Nanobody changes at a helical site on a Rhodobacterales BRO-N protein

A methionine sits in the middle of this site on a BRO-N domain-containing protein from Rhodobacterales, with a tyrosine, a lysine and an arginine on the same helix. Everything said here about structures and binding was computed, and none of it was measured.

Target: MTDQLKTFEAPALGNLKFTVWDREGEPWFIAKEVLKVLEYKTRSTHTILNYIDPEEKVKESIKSLSNSVPLLARHKMSAHHPHWFISESGLYKLIMRSNKPEAQQFQDWVTKVVLPAIRKDGG

Starting nanobody: QVQLQESGGGLVQAGGSLRLSCAASGYPISRLHVGWYRQAPGKEREFVAAILTNGSTDYADSVKGRFTISRDNAKNTVYLQMNSLKPEDTAVYYCAAMPRSEPLAKYWGQGTQVTVSS

This is the structural model for those sequences.
């Protein structure tokens, strides 16, 4: 079984760690982790999912996508529960809605770090 | 350099319609994420609508069903069709663009005033 999840660090975003699903060469992001970056402090995952089309979101458990021991340990019991993942285009919609400079830094990090790493594994 | 020029603002009665244009020069509009934002006096600028490079669109709840964002690549222009206008839509409307390849390089237009009278 191929491990479909990768952990990335974003030093410019407070050294937060992100779990990214490499879904056939396309990055998908955990909605809860996106919320931490965009600082939607009064908003839930449900709220941001309402901005996103059905094709831009999907539920999956972390356990179903990875056998990585360090990654599963980081998520603990939540690795067995479904998490909402959002697509790259869904992420850009959330970024466009935000006035915060952290949103632009997030998109820049995705473009310069996440995308090359995901597509590099395909070769 | 991306340069953006808004037009189409003006005075309109409540219930009326306006179409705003955001003409881009120096860069193909098809390679830009483009958004419309608005700012009323004394308020923070707020998101109105966006069209991504792939054509996908998004709208603030307050304008859904009334506003439509669209893009004409041949004219290198993004439009905001605003129907059923309300006095609370009164604001300066700005377009902004982010090249897909350079997200930190965000470009803004000068703004166009929309005034909706009751």
């Amino acid at each position: 079984m191929t491990d479909q999840l990768k952990t990335f660090e974003a030093p410019a975003l407070g050294n937060l760690k992100f779990t990214v699903w490499d879904r056939e060469g396309e990055p998908w992001f955990i909605a809860k982790e996106v919320l931490k970056v965009l600082e939607y402090k009064t908003r839930s995952t449900h709220t941001i999912l309402n901005y996103i089309d059905p094709e831009e979101k999907v539920k999956e458990s972390i356990k179903s996508l990875s056998n990585s021991v360090p990654l599963l340990a980081r998520h603990k019991m939540s690795a067995h529960h479904p998490h909402w993942f959002i697509s790259e285009s869904g992420l850009y919609k959330l970024i466009m809605r935000s006035n915060k400079p952290e949103a632009q830094q997030f998109q820049d990090w995705v473009t310069k770090v996440v995308l090359p790493a995901i597509r590099k594994d395909g070769g | 350099q991306v340069q953006l020029q808004e037009s189409g603002g003006g005075l309109v009665q409540a219930g009326g319609s306006l179409r705003l244009s955001c003409a881009a020069s120096g860069y193909p509009i098809s390679r830009l994420h483009v958004g419309w934002y608005r700012q009323a006096p004394g308020k923070e600028r707020e998101f109105v609508a966006a069209i991504l490079t792939n054509g996908s669109t998004d709208y603030a709840d307050s304008v859904k069903g009334r506003f439509t964002i669209s893009r004409d690549n041949a004219k290198n222009t993004v439009y905001l069709q605003m129907n059923s206008l309300k006095p609370e839509d009164t604001a300066v409307y700005y377009c902004a663009a982010m090249p897909r390849s350079e997200p930190l390089a965000k470009y803004w237009g000068q703004g166009t005033q929309v005034t909706v009278s009751s």

Numbering is sequential along each chain, with no antibody scheme. Each mutant was compared with the parent sequence, meaning the best design up to that point.

The first mutant was S56W/D58Q, in CDR2. Ser56 had hydrogen-bonded to target Lys93, while Asp58 lay against that lysine and formed a salt bridge with target Arg97. Predicted binding was badly hurt. No reliable pose emerged, but losing an acid and adding bulk beside basic residues could both have been costly.

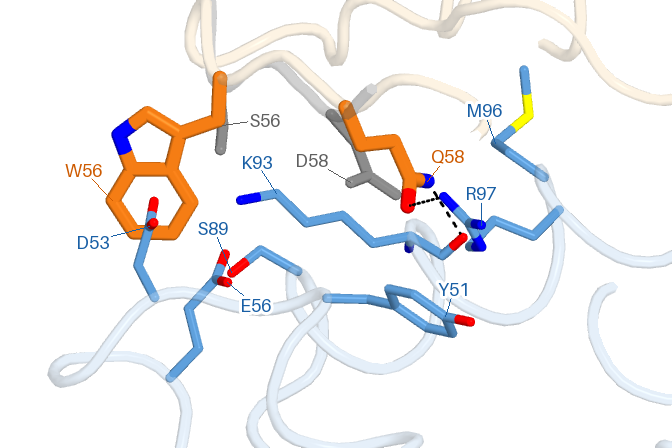
S56W/D58Q near target Lys93 and Arg97, with old side chains gray, new ones orange and target residues blue. Dashes in these pictures mark polar contacts in a single prediction; the description keeps to bonds found in a majority of the models.

D58R/Y59R replaced the same aspartate and Tyr59, whose backbone had hydrogen-bonded to target Arg97. Here modelled binding dropped sharply. The pose was again uncertain, though repulsion between the new arginines and the basic patch seemed plausible.

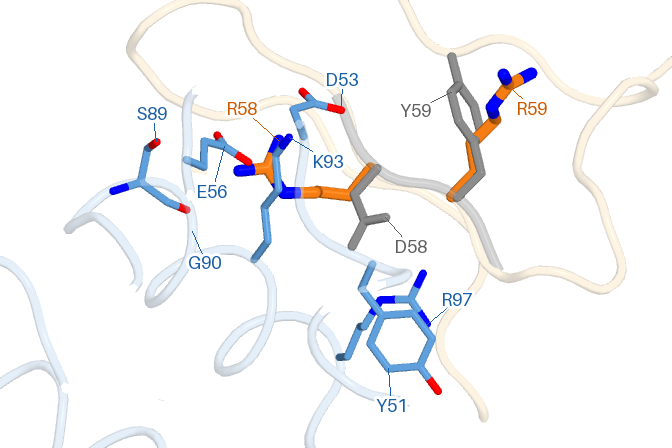
D58R/Y59R laid onto the earlier pose, near target Lys93 and Arg97.

Next came A50V/L104Y. Ala50 had rested on target Met96, and Leu104 in CDR3 on target Gln104 and Asp108. Expected binding suffered. Both replacements kept those partners, and Tyr104 added a backbone hydrogen bond to Asp108, so the contacts did not explain the loss.

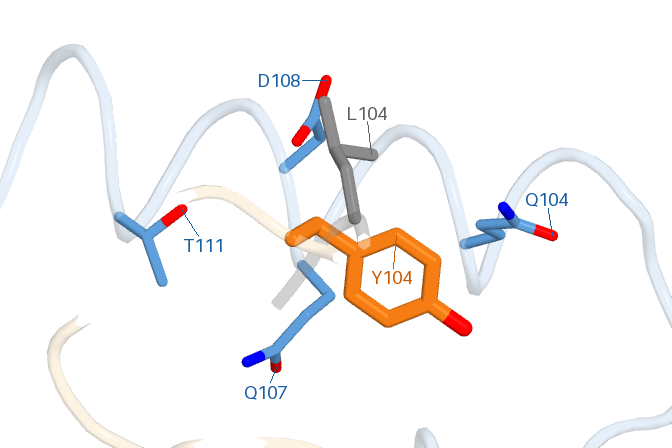
L104Y near target Gln104 and Asp108, with the old binder laid onto the new pose.

L52I/M98S changed Leu52, which lay against target Ser89 and Lys93, and Met98, which touched target Met96. With this pair, the binder was predicted to bind less avidly. Ile52 kept its partners, but Ser98 had no stable contact and the binder's Phe47 left Met96. Thinner hydrophobic cover there may have outweighed new CDR3 packing on target Tyr92 and Ile95.

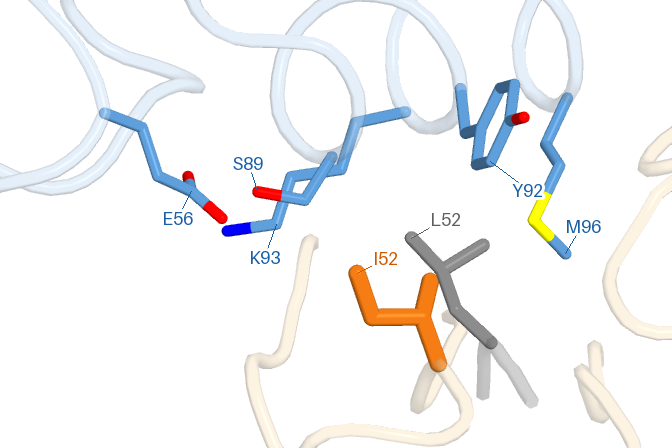
L52I beside target Ser89, Tyr92 and Lys93.

L52F/R100L altered Leu52 again, along with Arg100, which had only grazed target Thr111. Computed affinity fell a long way. Phe52 lay on target Lys93 and Met96, Leu100 found no lasting partner, and the binder's His33 lost target Tyr92. The larger ring may have displaced its neighbors, although the missing arginine could also have mattered.

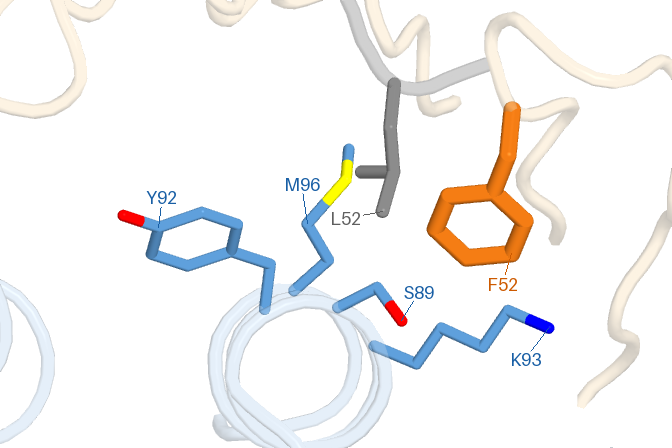
L52F among target Ser89, Tyr92, Lys93 and Met96.

G35D/D58E took out Gly35, at the edge of target Met96, and lengthened the acid that paired with target Arg97. This did heavy damage to predicted binding, and no pose could be trusted. Glutamate kept the charge, so either its reach was unsuitable or, perhaps, Asp35 was poorly tolerated beside the greasy methionine.

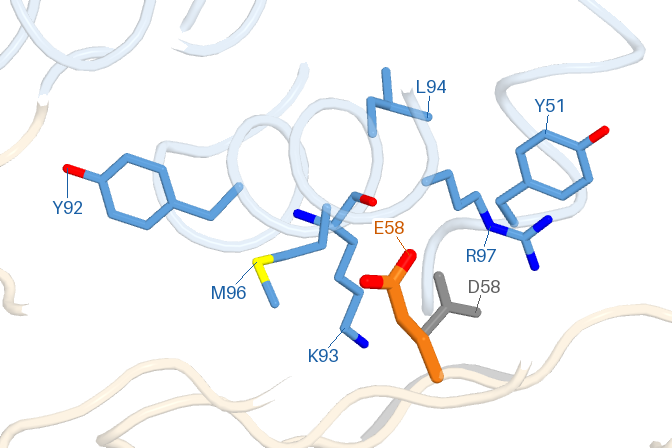
D58E laid onto the earlier pose, near target Lys93 and Arg97.

M98S/P103H removed Met98 from target Met96 and Pro103 from target Gln107 and Thr111. Here the model gave weaker binding. Ser98 again held nothing consistently, while His103 sat on target Gln104 and Asp108. Serine looked too short for position 98, though it was never tried alone.

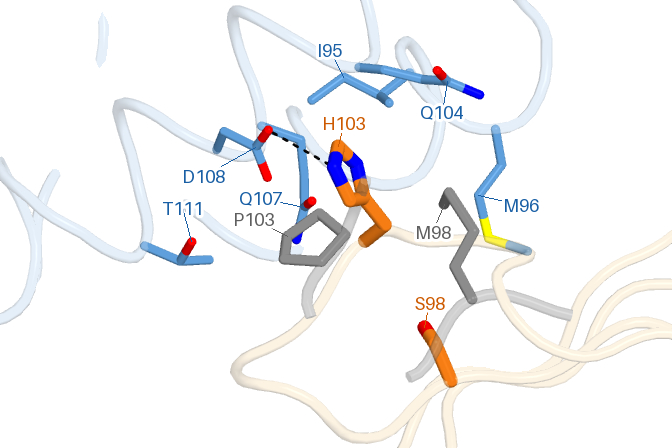
M98S/P103H near target Met96, Gln104, Gln107 and Asp108.

S101Y/K106R changed CDR3 residues that had merely brushed the target, Ser101 at Thr111 and Lys106 at Gln104. Predicted binding improved, and this became the parent sequence. Tyr101 reached target Leu115, Arg106 lightly touched target Ile95, Met96 and Gln104, and the binder's Arg100 gained a salt bridge to target Glu26. The loop had probably extended its hold, with the credit uncertain between the changes.

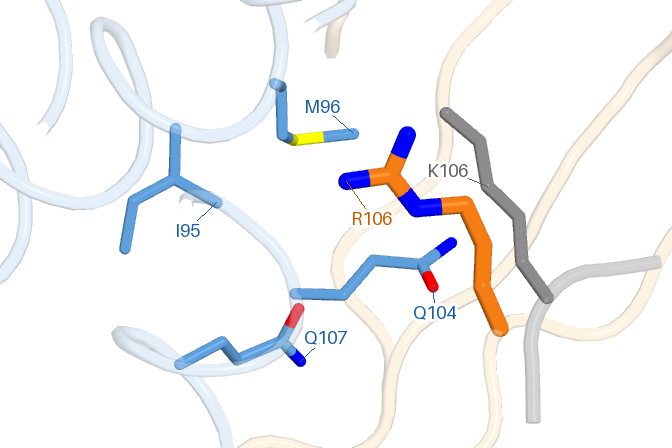
K106R near target Ile95, Met96 and Gln104.

G35S/T57L replaced the glycine bordering target Met96 and Thr57, whose backbone hydrogen-bonded to target Lys93. This binder was expected to hold on less well. Both contacts survived, and new hydrogen bonds even joined its Tyr101 to target Arg119 and its Arg106 to target Gln107, leaving no clear explanation.

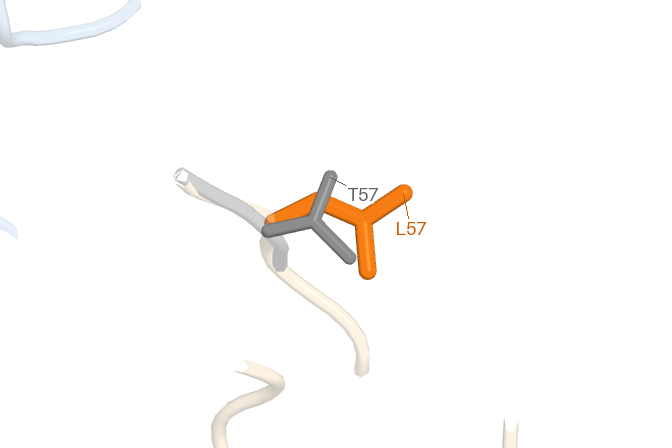
T57L, with no target residue close enough to be drawn.

Then came M98H/R100N. In the parent sequence, Met98 lay among target Tyr92, Ile95, Met96 and Gln107, and Arg100 formed salt bridges with target Glu26 and Glu88. Modelled affinity decreased steeply. His98 retained only Met96, Asn100 hydrogen-bonded to Tyr92, and the binder's Tyr101 came off target Leu115. Shorter polar side chains apparently could not replace the hydrophobic packing and charge pairing.

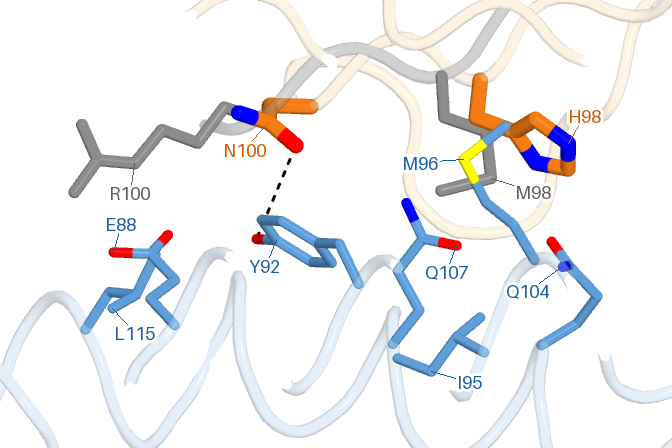
M98H/R100N near target Glu88, Tyr92, Ile95 and Met96.

P99T/A105G changed Pro99, which skimmed target Gln107, and Ala105, which had no regular partner. The pair helped predicted binding and was carried forward. Thr99 remained peripheral, but the Gly105 backbone hydrogen-bonded to target Asp108. The binder's Arg100 gained packing on target Tyr92 and Leu115 and a backbone bond to Thr111. A more flexible loop may have settled closer, making up for lost hydrogen bonds at binder positions 56 and 57.

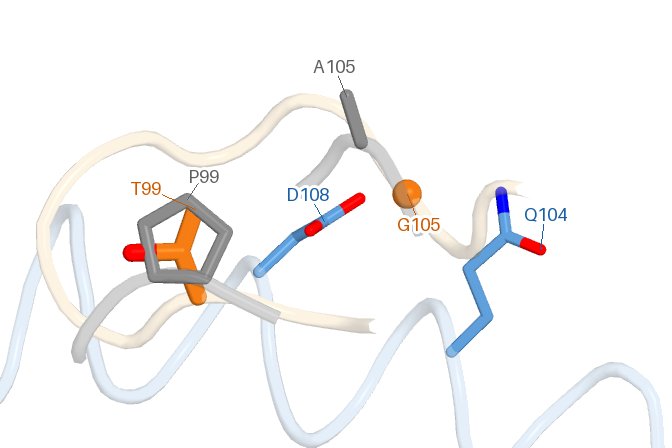
P99T/A105G near target Gln104 and Asp108.

P103A/R106F followed. Pro103 now rested on target Asp108, Thr111 and Lys112, and Arg106 hydrogen-bonded to the backbone of target Ile95. Here computed binding went down. Ala103 lost Thr111, and Phe106 lay on Ile95 and Met96, unable to make that hydrogen bond. The binder's Gly105 also lost target Asp108 and its Arg100 lost target Leu115, suggesting the loop had shifted.

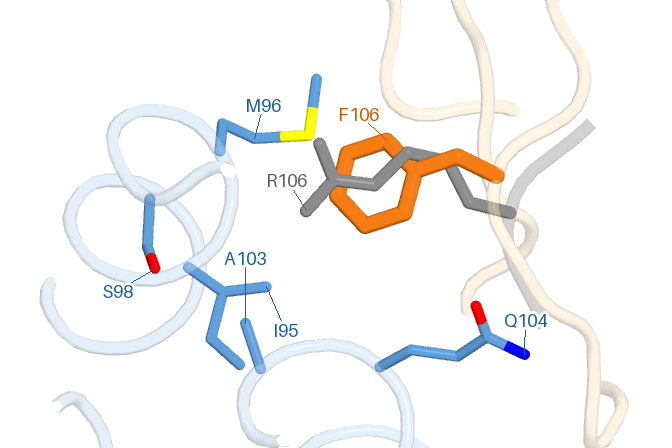
R106F near target Ile95, Met96 and Gln104.

H33F/P103S changed the same proline and His33, which sat on target Tyr92 and Met96. Binding suffered in the prediction. Phe33 kept both partners and Ser103 hydrogen-bonded to target Asp108, but Gly105 and Arg100 lost the same contacts as in the previous mutant. That repetition hinted that the proline shaped the loop.

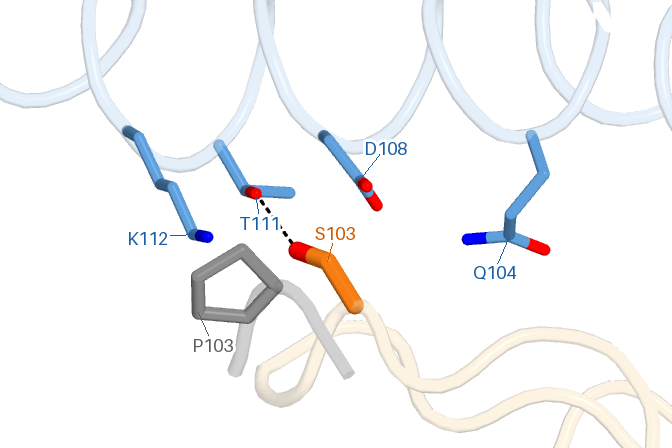
P103S near target Asp108, Thr111 and Lys112.

G35L/G105A replaced the glycine next to target Met96 and the one bonded to target Asp108. The binder was modelled as far less avid. Leu35 packed against Met96, but Ala105 lost its hold, the binder's Leu52 and Arg100 left target Tyr92, and its Met98 left target Ile95. Crowding at position 35, a stiffer loop, or both could have been responsible.

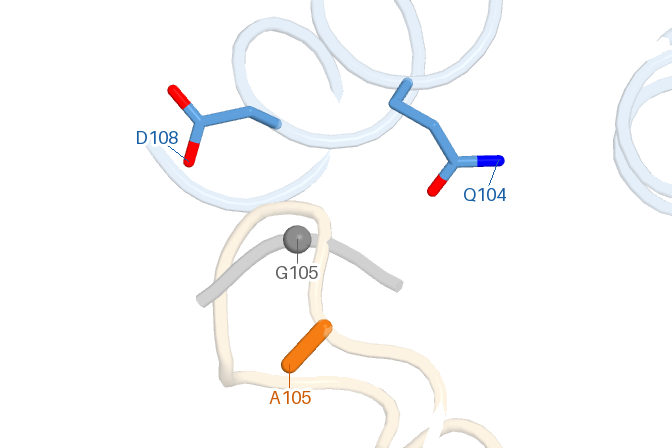
G105A near target Gln104 and Asp108.

L52I/T99S changed Leu52, then on target Ser89, Tyr92 and Lys93, and Thr99, in faint contact with target Gln107 and Thr111. Expected affinity increased, and both changes were kept. Ile52 held Tyr92 and Lys93, Ser99 stayed peripheral, and the binder's His33 gained a hydrogen bond to Gln107, although its Met98 left target Met96 and its Arg106 lost the bond to target Ile95. L52I had earlier fared worse alongside M98S, so the accompanying change or the altered CDR3 probably mattered.

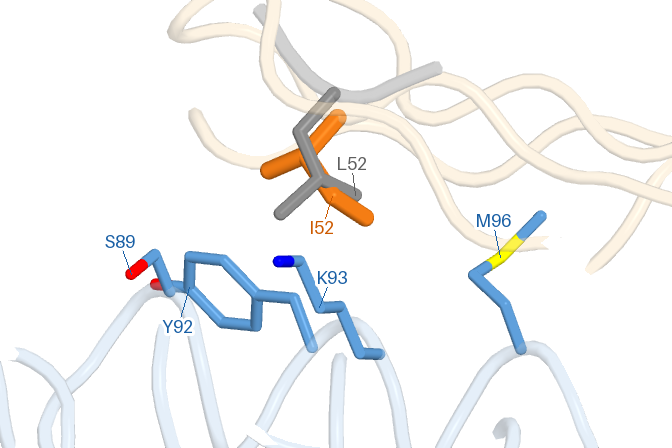
L52I beside target Ser89, Tyr92 and Lys93.

That mutant was the best overall. It carried L52I/P99S/S101Y/A105G/K106R and had a confidently modelled interface, with far better predicted binding than the start.

Final nanobody: QVQLQESGGGLVQAGGSLRLSCAASGYPISRLHVGWYRQAPGKEREFVAAIITNGSTDYADSVKGRFTISRDNAKNTVYLQMNSLKPEDTAVYYCAAMSRYEPLGRYWGQGTQVTVSS

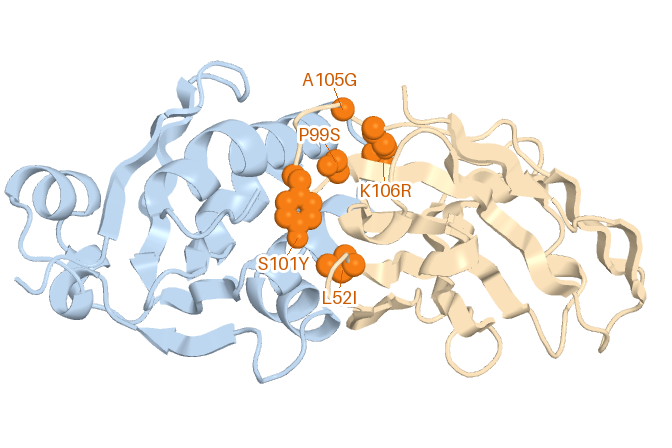
The final complex, with the target pale blue, the binder pale orange and side chains that differ from the start as orange spheres.

Changes always came in pairs, so preferences at single positions remained inferences. Around target Met96, the predictions favored keeping the binder's His33, Phe47 and small Ala50, with Tyr37 bonded to the methionine's backbone and Gly35 leaving room. Target Lys93 and Arg97 suited a short acid at binder position 58, while an aliphatic residue at 52 covered target Tyr92 and Lys93. The backbones of binder Tyr59 and Arg45 held target Arg97 and Asn99.

In CDR3, the predictions favored a long hydrophobic Met98 against target Ile95, Arg100 paired with target Glu88, and Pro103 on target Asp108 and Lys112. They also favored serine at 99, glycine at 105 for a backbone bond to Asp108, and Arg106 reaching the backbone of target Ser98. Tyr101 came with a predicted gain but was not among the final main contacts. The things to avoid were positive charge facing the basic patch, any side chain at 35, polar replacements at 98, and the loss of Asp58, Arg100 or Pro103.